Q: The target is a TlpA family protein disulfide reductase from Actinomycetota.

Target sequence: MLKRSLILLFVLAACAGPAADAGDPSGAVRGDLPQISFEEFEAILTGLEKPAVVNVWASWCIPCRAEAPLLNAAFERYGDQVVFIGVDVQDTQAGAREFLDEFGLPFVHYFDPNRDIANKLGGFGVPNTFFFAPGGELINSHLGILDERTLALNIDELLNLSP

Starting minibinder: DLILIIEIIINIKKIKKLKRQYKNFVRQYEEQERKTGQKMSKKQRRHMEQQYREKKLAYIIEIILDIIEIILLLA

Here is the predicted structure of the unmutated complex.
């Protein structure tokens, strides 16, 4: 599936840009999470050929820290079949970078300090997890901390909708 | 009208669900604080409470608008 890697590159290229390093001589900007509009975020979801798991989190969110190892394991297991996206809300860039340095989560994370994206997804508080079919239809959401069984059941449902 | 009454009932149910979700978030935070020894700051706790109040108010406003519309239909 050669197009799998190209699709991910197109998505990341829209967010990261090919010359992101050229505008800032310090290393701090390279660690910053990209910030996009909800319209750009929605376009990303509608363009996906795979299902997506969108996790809304914050670095100060204690339950988010507790579930982070579960999200890492799920990305390792399902990352070839499911697109994982983080949305960091009500946070600072420094806080978000420290969280990701501590926990990994090696998928794209968008900076959403005012909840412009998260509010339009729906839900309440943090953590929230949203499960999208290919093409961006919301199938289910989970408000609060995930456990392994709940995450696996939701991902299995998404994979059954992906012929 | 019957449709407006149904919308009011739906919004009341949404408020009850939101209240349950908020209580569950507080319980999850307290449990994790106890397990880890880490505490959420007062500012962050206030932000979560404000988000709850704002969502609840939005549902209340919808109920008020539906009630006003029913009163106008009776005139």
């Amino acid at each position: 599936m050669l197009k799998r890697s190209l699709i991910l590159l197109f998505v990341l290229a829209a967010c990261a840009g090919p010359a992101a390093d050229a505008g800032d001589p310090s290393g701090a900007v390279r660690g910053d999470l990209p910030q996009i509009s909800f319209e750009e975020f929605e376009a990303i979801l509608t363009g996906l050929e795979k299902p997506a798991v969108v996790n809304v989190w914050a670095s100060w969110c204690i339950p988010c820290r507790a579930e982070a190892p579960l999200l890492n394991a799920a990305f390792e297991r399902y990352g070839d079949q499911v697109v994982f996206i983080g949305v960091d809300v009500q946070d600072t860039q420094a806080g978000a970078r420290e969280f990701l340095d501590e926990f990994g989560l090696p998928f794209v994370h968008y900076f959403d300090p005012n909840r412009d994206i998260a509010n339009k997804l729906g839900g309440f508080g943090v953590p929230n997890t949203f499960f999208f079919a290919p093409g961006g239809e919301l199938i289910n959401s989970h408000l609060g901390i995930l456990d392994e069984r709940t995450l696996a059941l939701n991902i299995d449902e998404l994979l059954n909708l992906s012929p | 009208d019957l449709i407006l009454i149904i919308e009011i009932i739906i919004n009341i149910k949404k408020i009850k669900k939101l209240k349950r979700q908020y209580k569950n978030f507080v319980r999850q935070y307290e449990e994790q604080e106890r397990k880890t020894g880490q505490k959420m700051s007062k500012k962050q706790r206030r932000h979560m409470e404000q988000q709850y109040r704002e969502k609840k108010l939005a549902y209340i406003i919808e109920i008020i608008l539906d009630i006003i519309e029913i009163i106008l239909l009776l005139a």

A: Every structure and binding outcome here is predicted; nothing is measured.

Q: Would Y22->A in the binder strengthen its grip on the target?

A: No, the predicted grip weakens. The binder's Y22, in helix 1, rests against the target's F124, and with alanine the binder has no reliable placement. In this sequence, the ring probably provides useful nonpolar contact. The starting design remains the parent sequence.

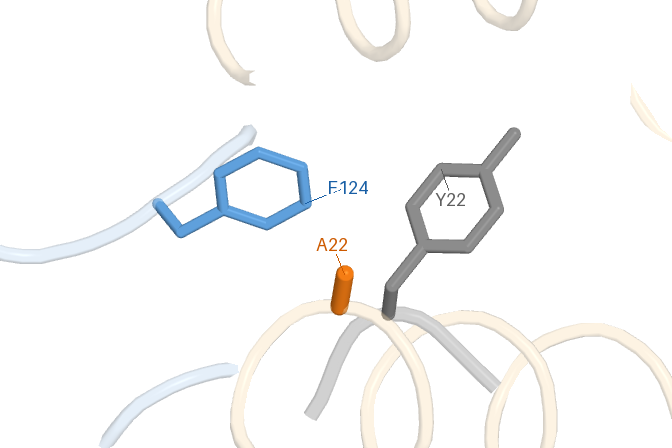
Y22->A beside the target's F124, with the old side chain gray, the new one orange and target residues blue. Only one of the repeated predictions is pictured each time, with dashes for its possible hydrogen bonds; the description keeps to bonds found in a majority of the models.

Q: Could E33->L + Q38->E + M48->F + K55->E weaken the interaction?

A: Yes, it likely weakens it greatly, leaving the binding position uncertain. In helix 2, the binder's K55 touches the target's F124 and hydrogen-bonds to its G123 backbone, a bond glutamate is poorly suited to make. The other replaced residues contact the target faintly or inconsistently, but the blame cannot be divided. The parent sequence stays.

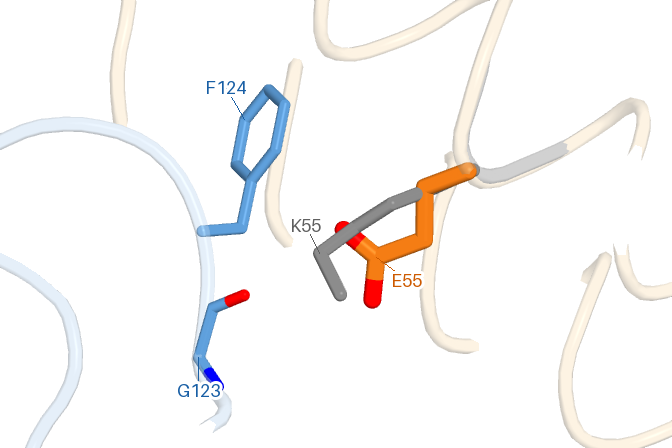
K55->E near the target's G123 and F124, with the variant overlaid on the earlier pose.

Q: Does the Q28->R + Y29->Q + Q38->H + H47->Q variant lose affinity?

A: Yes, much of the predicted affinity goes, and no dependable complex emerges. In helix 1, the binder's Q28 and Y29 hydrogen-bond to the target backbone at I145 and V126 respectively, while its Q38 and H47 only graze the target. Disturbing those bonds may be the cost, though no substitution is isolated. None is kept.

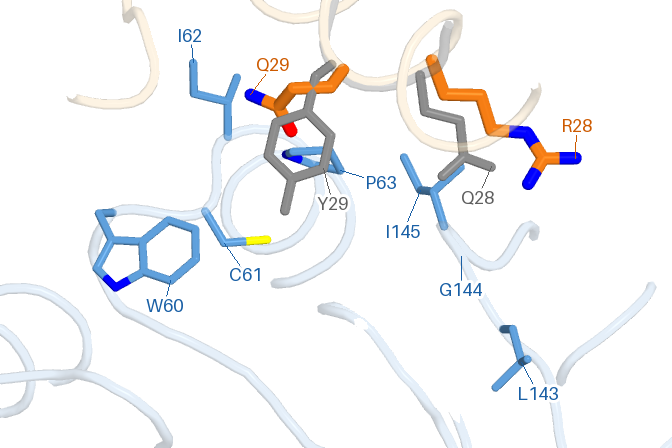
Q28->R + Y29->Q near the target's C61, P63, G144 and I145, overlaid on the earlier pose.

Q: Would Q44->I tighten the binder's hold?

A: No, the modelled hold loosens, and the pose becomes uncertain. The binder's Q44, in helix 2, lies against the target's W60. A nonpolar neighbor might seem to suit tryptophan, so this contact alone does not explain the loss. Glutamine stays.

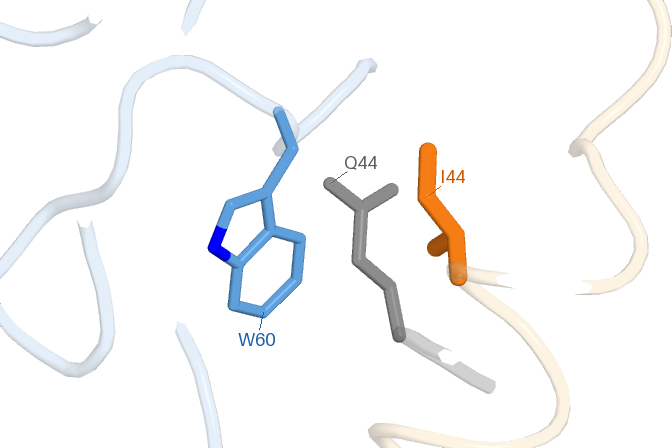
Q44->I beside the target's W60.

Q: Could Y29->F weaken the interaction?

A: Yes, it likely does, and the binder's placement becomes unreliable. Its Y29 touches the target's C61 and P63 and hydrogen-bonds to the target's V126 backbone. Phenylalanine lacks only the hydroxyl, which suggests that this bond matters. Tyrosine stays.

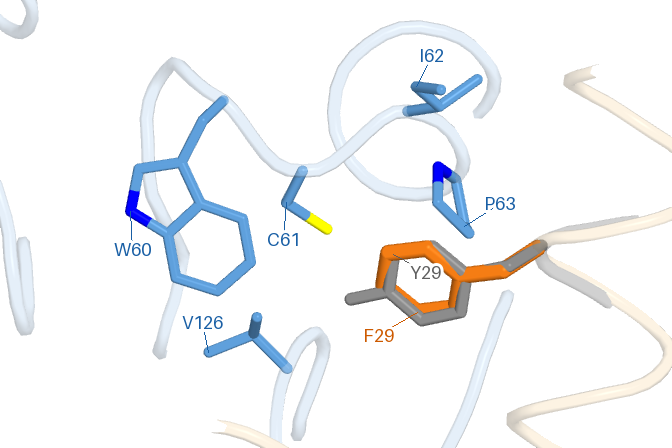
Y29->F near the target's C61, P63 and V126, overlaid on the earlier pose.

Q: Does the Y22->A + F25->Y + Q32->F + H47->Y variant lose affinity?

A: No, it gains predicted affinity and becomes the parent sequence. The binder's F32, in helix 1, adds the target's I62 and I145 to the P63 and A66 that glutamine touched, a patch suited to a nonpolar ring. Where histidine brushed the target's Q90, the binder's Y47 also reaches W60, V89, R115, G125 and V126.

The binder's Y25 covers less than phenylalanine did, keeping the target's F124 and G125, and its A22 still touches F124. The pose shifts too, so no single substitution earns the credit. Y22->A, unfavorable alone, is carried forward in this new setting.

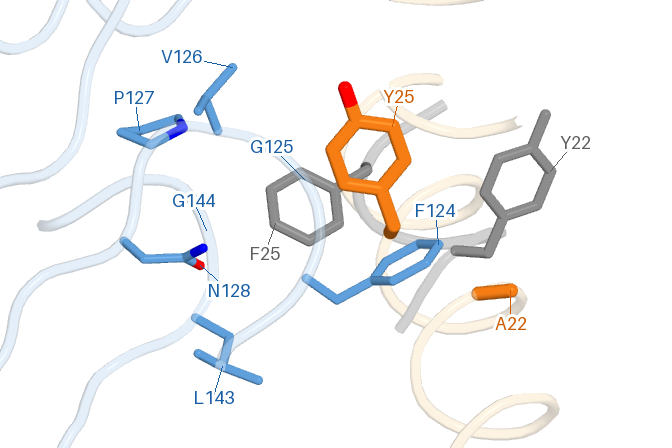
F25->Y + Y22->A near the target's F124, G125, V126 and L143.

Q: Would Q44->Y strengthen the grip?

A: No, the computed grip weakens. The binder's Q44 now touches the target's W60, C61 and P63 and hydrogen-bonds to its backbone at I62 and V126. Tyrosine loses the C61 contact and the I62 bond, and the pose moves, taking the binder's Q21, A22 and Y25 off the target's F124. A slim, polar side chain seems to fit better than either tyrosine or isoleucine, so Q44 stays.

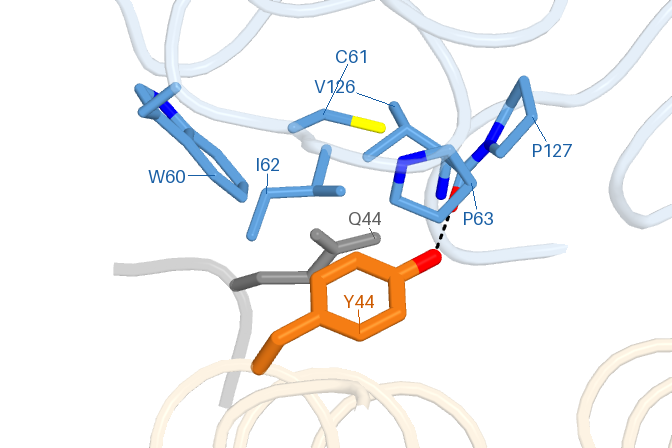
Q44->Y among the target's W60, C61, I62, P63 and V126.

Q: Could L18->K weaken the interaction?

A: Yes, a large loss is expected, with no trustworthy placement. The binder's L18, in helix 1, sits against the target's F124. A flexible, charged lysine is probably a poor partner for that ring. Leucine is retained.

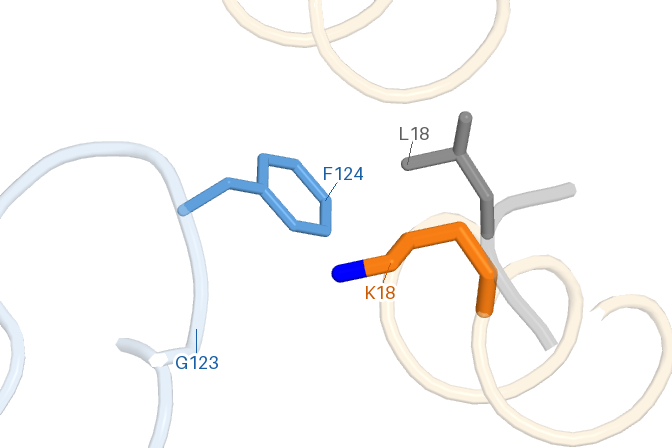
L18->K beside the target's G123 and F124.

Q: Does the Q51->N variant lose affinity?

A: No, predicted affinity rises, making this the parent sequence. In helix 2, the binder's Q51 touches the target's F124 and hydrogen-bonds to its G125 backbone. Asparagine keeps the F124 contact but bonds to the target's Q90 and F124 backbone instead. The binder's Y25 also gains hydrogen bonds to the target's N128 and its F124 and G125 backbone. The shorter amide may allow a fit that outweighs losses elsewhere, including a salt bridge between binder E54 and target R115.

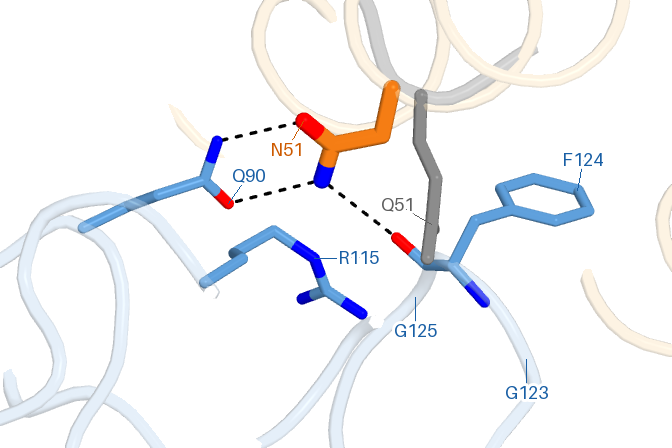
Q51->N near the target's Q90, R115, F124 and G125.

Q: Would Y52->V strengthen the grip?

A: No, the predicted grip is far weaker. Both tyrosine and valine touch the target's F124 from helix 2. With valine, however, the binder's Q21 leaves the target's L143, and its Y25 loses the bond to the target's G125 backbone. The larger ring may support the surrounding fit. Y52 stays.

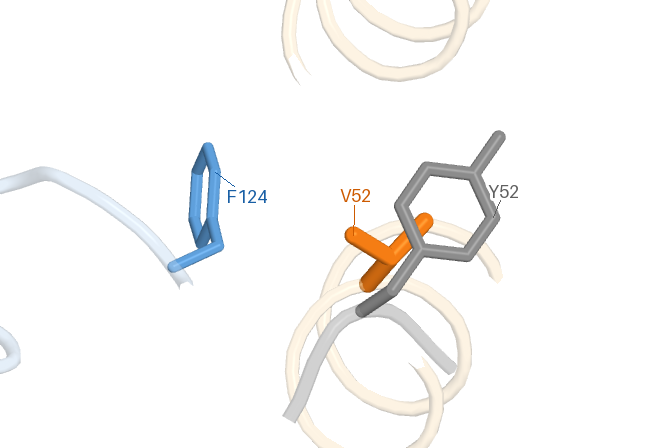
Y52->V beside the target's F124.

Q: Could M48->P weaken the interaction?

A: Yes, likely by a wide margin, and the pose is left in doubt. The binder's M48 now contacts the target's F124. Proline has less reach and lacks the backbone hydrogen a helix needs, so it may distort helix 2. Methionine stays.

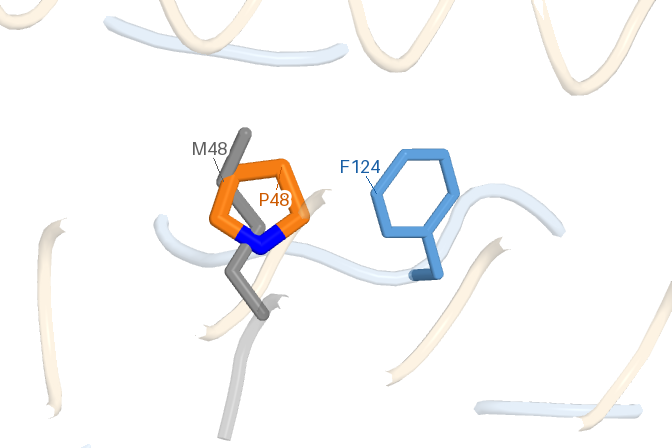
M48->P near the target's F124, overlaid on the earlier pose.

Q: Does the K55->Q variant lose affinity?

A: No, it gains computed affinity and becomes the parent sequence. Like lysine, the binder's Q55 hydrogen-bonds to the target's G123 backbone, and it adds a bond to the target's N119. An amide can both donate and accept hydrogen bonds, which may suit this site. The binder's S41 also regains a bond to the target's W60 backbone.

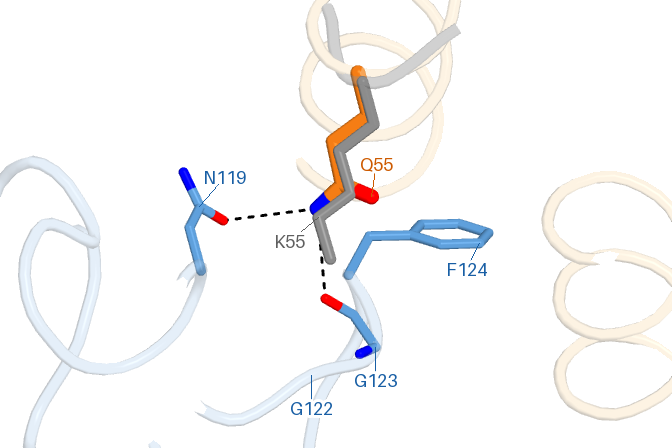
K55->Q near the target's N119, G123 and F124.

Q: Would Y47->Q strengthen the grip?

A: No, the modelled grip weakens sharply. The binder's Y47 touches the target's W60 and Q90, while glutamine reaches only Q90. The binder's Y25 also loses its bonds to the target's F124 and G125 backbone, despite gaining one at V126. A ring against W60 probably steadies the interface, so tyrosine stays.

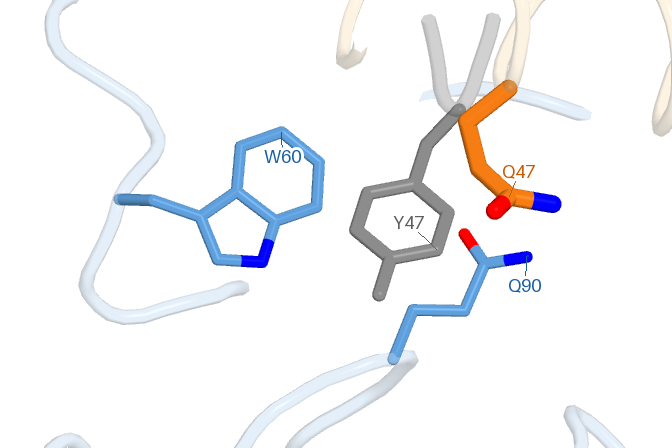
Y47->Q beside the target's W60 and Q90.

Q: Could Q28->W + Y29->M + N51->V + Q55->M weaken the interaction?

A: Yes, a severe weakening is expected, without a credible pose. Each replaced binder residue hydrogen-bonds to the target backbone: Q28 at L143 and I145, Y29 at V126, N51 at F124 and Q55 at G123. The largely nonpolar replacements probably cannot sustain that network, though their separate effects are unknown. The parent sequence stays.

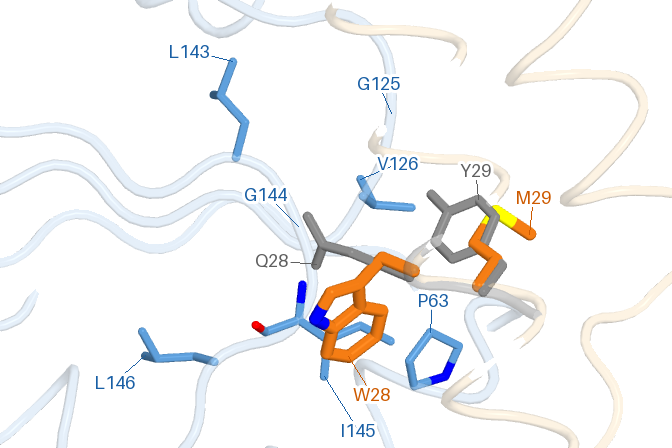
Q28->W + Y29->M near the target's V126, L143, G144 and I145, overlaid on the earlier pose.

Q: Does the L18->W + Q28->K + F32->V + Y52->I variant lose affinity?

A: Yes, predicted affinity falls steeply, and the binder's position is unresolved. The substitutions alter the binder's L18 and Y52 against the target's F124, replace its hydrogen-bonding Q28, and remove its F32 ring from the patch around the target's P63. Any of these could contribute, and none is kept.

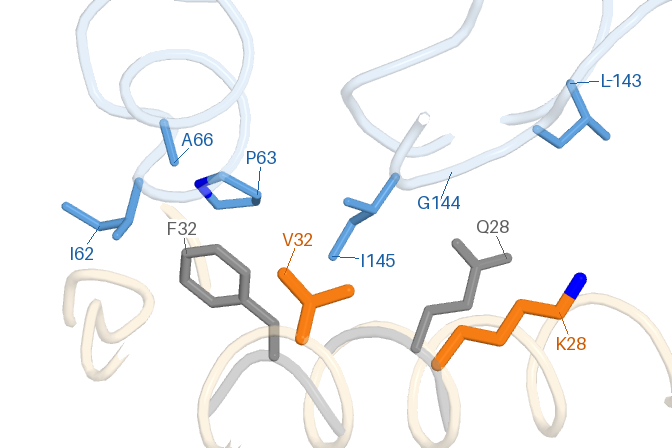
F32->V + Q28->K near the target's I62, P63, A66 and I145, overlaid on the earlier pose.

Q: Would A22->L strengthen the grip?

A: No, the computed grip is much weaker. Leucine touches the target's F124 as alanine does, but the binder's Y25 loses its bonds to the target's F124 and G125 backbone, and its Q21 leaves the target's L143. Since tyrosine beats alanine here in the starting design, any crowding probably depends on neighbors such as the binder's Y25. Alanine stays.

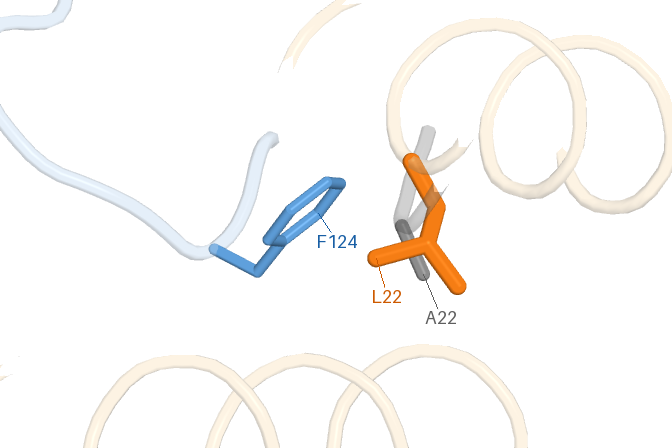
A22->L beside the target's F124.

Q: Could N51->L weaken the interaction?

A: Yes, likely a great deal, with no convincing placement. Leucine is close to asparagine in size but cannot make its side-chain hydrogen bonds to the target's Q90 and F124 backbone. Together with the glutamine result, this suggests a need for a short, polar side chain. N51 stays.

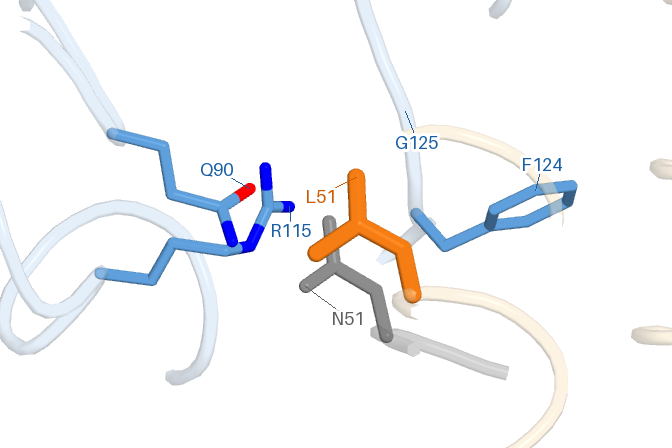
N51->L near the target's Q90, R115, F124 and G125.

Q: Which design comes out best?

A: The one carrying Y22->A + F25->Y + Q32->F + H47->Y + Q51->N + K55->Q. It is predicted to bind far better than the starting design, with a confidently modelled interface.

Its sequence: DLILIIEIIINIKKIKKLKRQAKNYVRQYEEFERKTGQKMSKKQRRYMEQNYREQKLAYIIEIILDIIEIILLLA

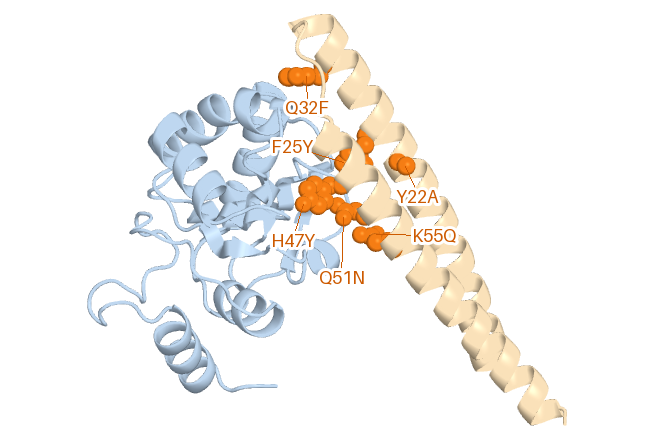
The whole final complex, with the target pale blue, the binder pale orange and side chains that differ from the start as orange spheres.

Q: What does this target want from a binder?

A: The predictions favor nonpolar contact around the target's F124, supplied by the binder's L18, A22, Y25, M48 and Y52, with position 22 small in this arrangement. They favor an aromatic ring at binder position 47, against the target's W60. The binder's F32 covers the target's I62, P63, A66 and I145, although its benefit, like that of Y25, is never isolated.

They also favor polar groups that meet the target's exposed backbone. The binder's Y25 and Y29 offer hydroxyls to the target's F124 to V126 loop. Its Q28 bonds to the target's L143 and I145, and its Q44 to I62 and V126. Short N51 links the target's Q90 and F124, while Q55 links the target's N119 and G123.

In the binder, the predictions argue against lysine at 18, leucine at 22 or 51, losing the hydroxyl at 29, isoleucine or tyrosine at 44, proline at 48, and giving up the rings at 47 and 52.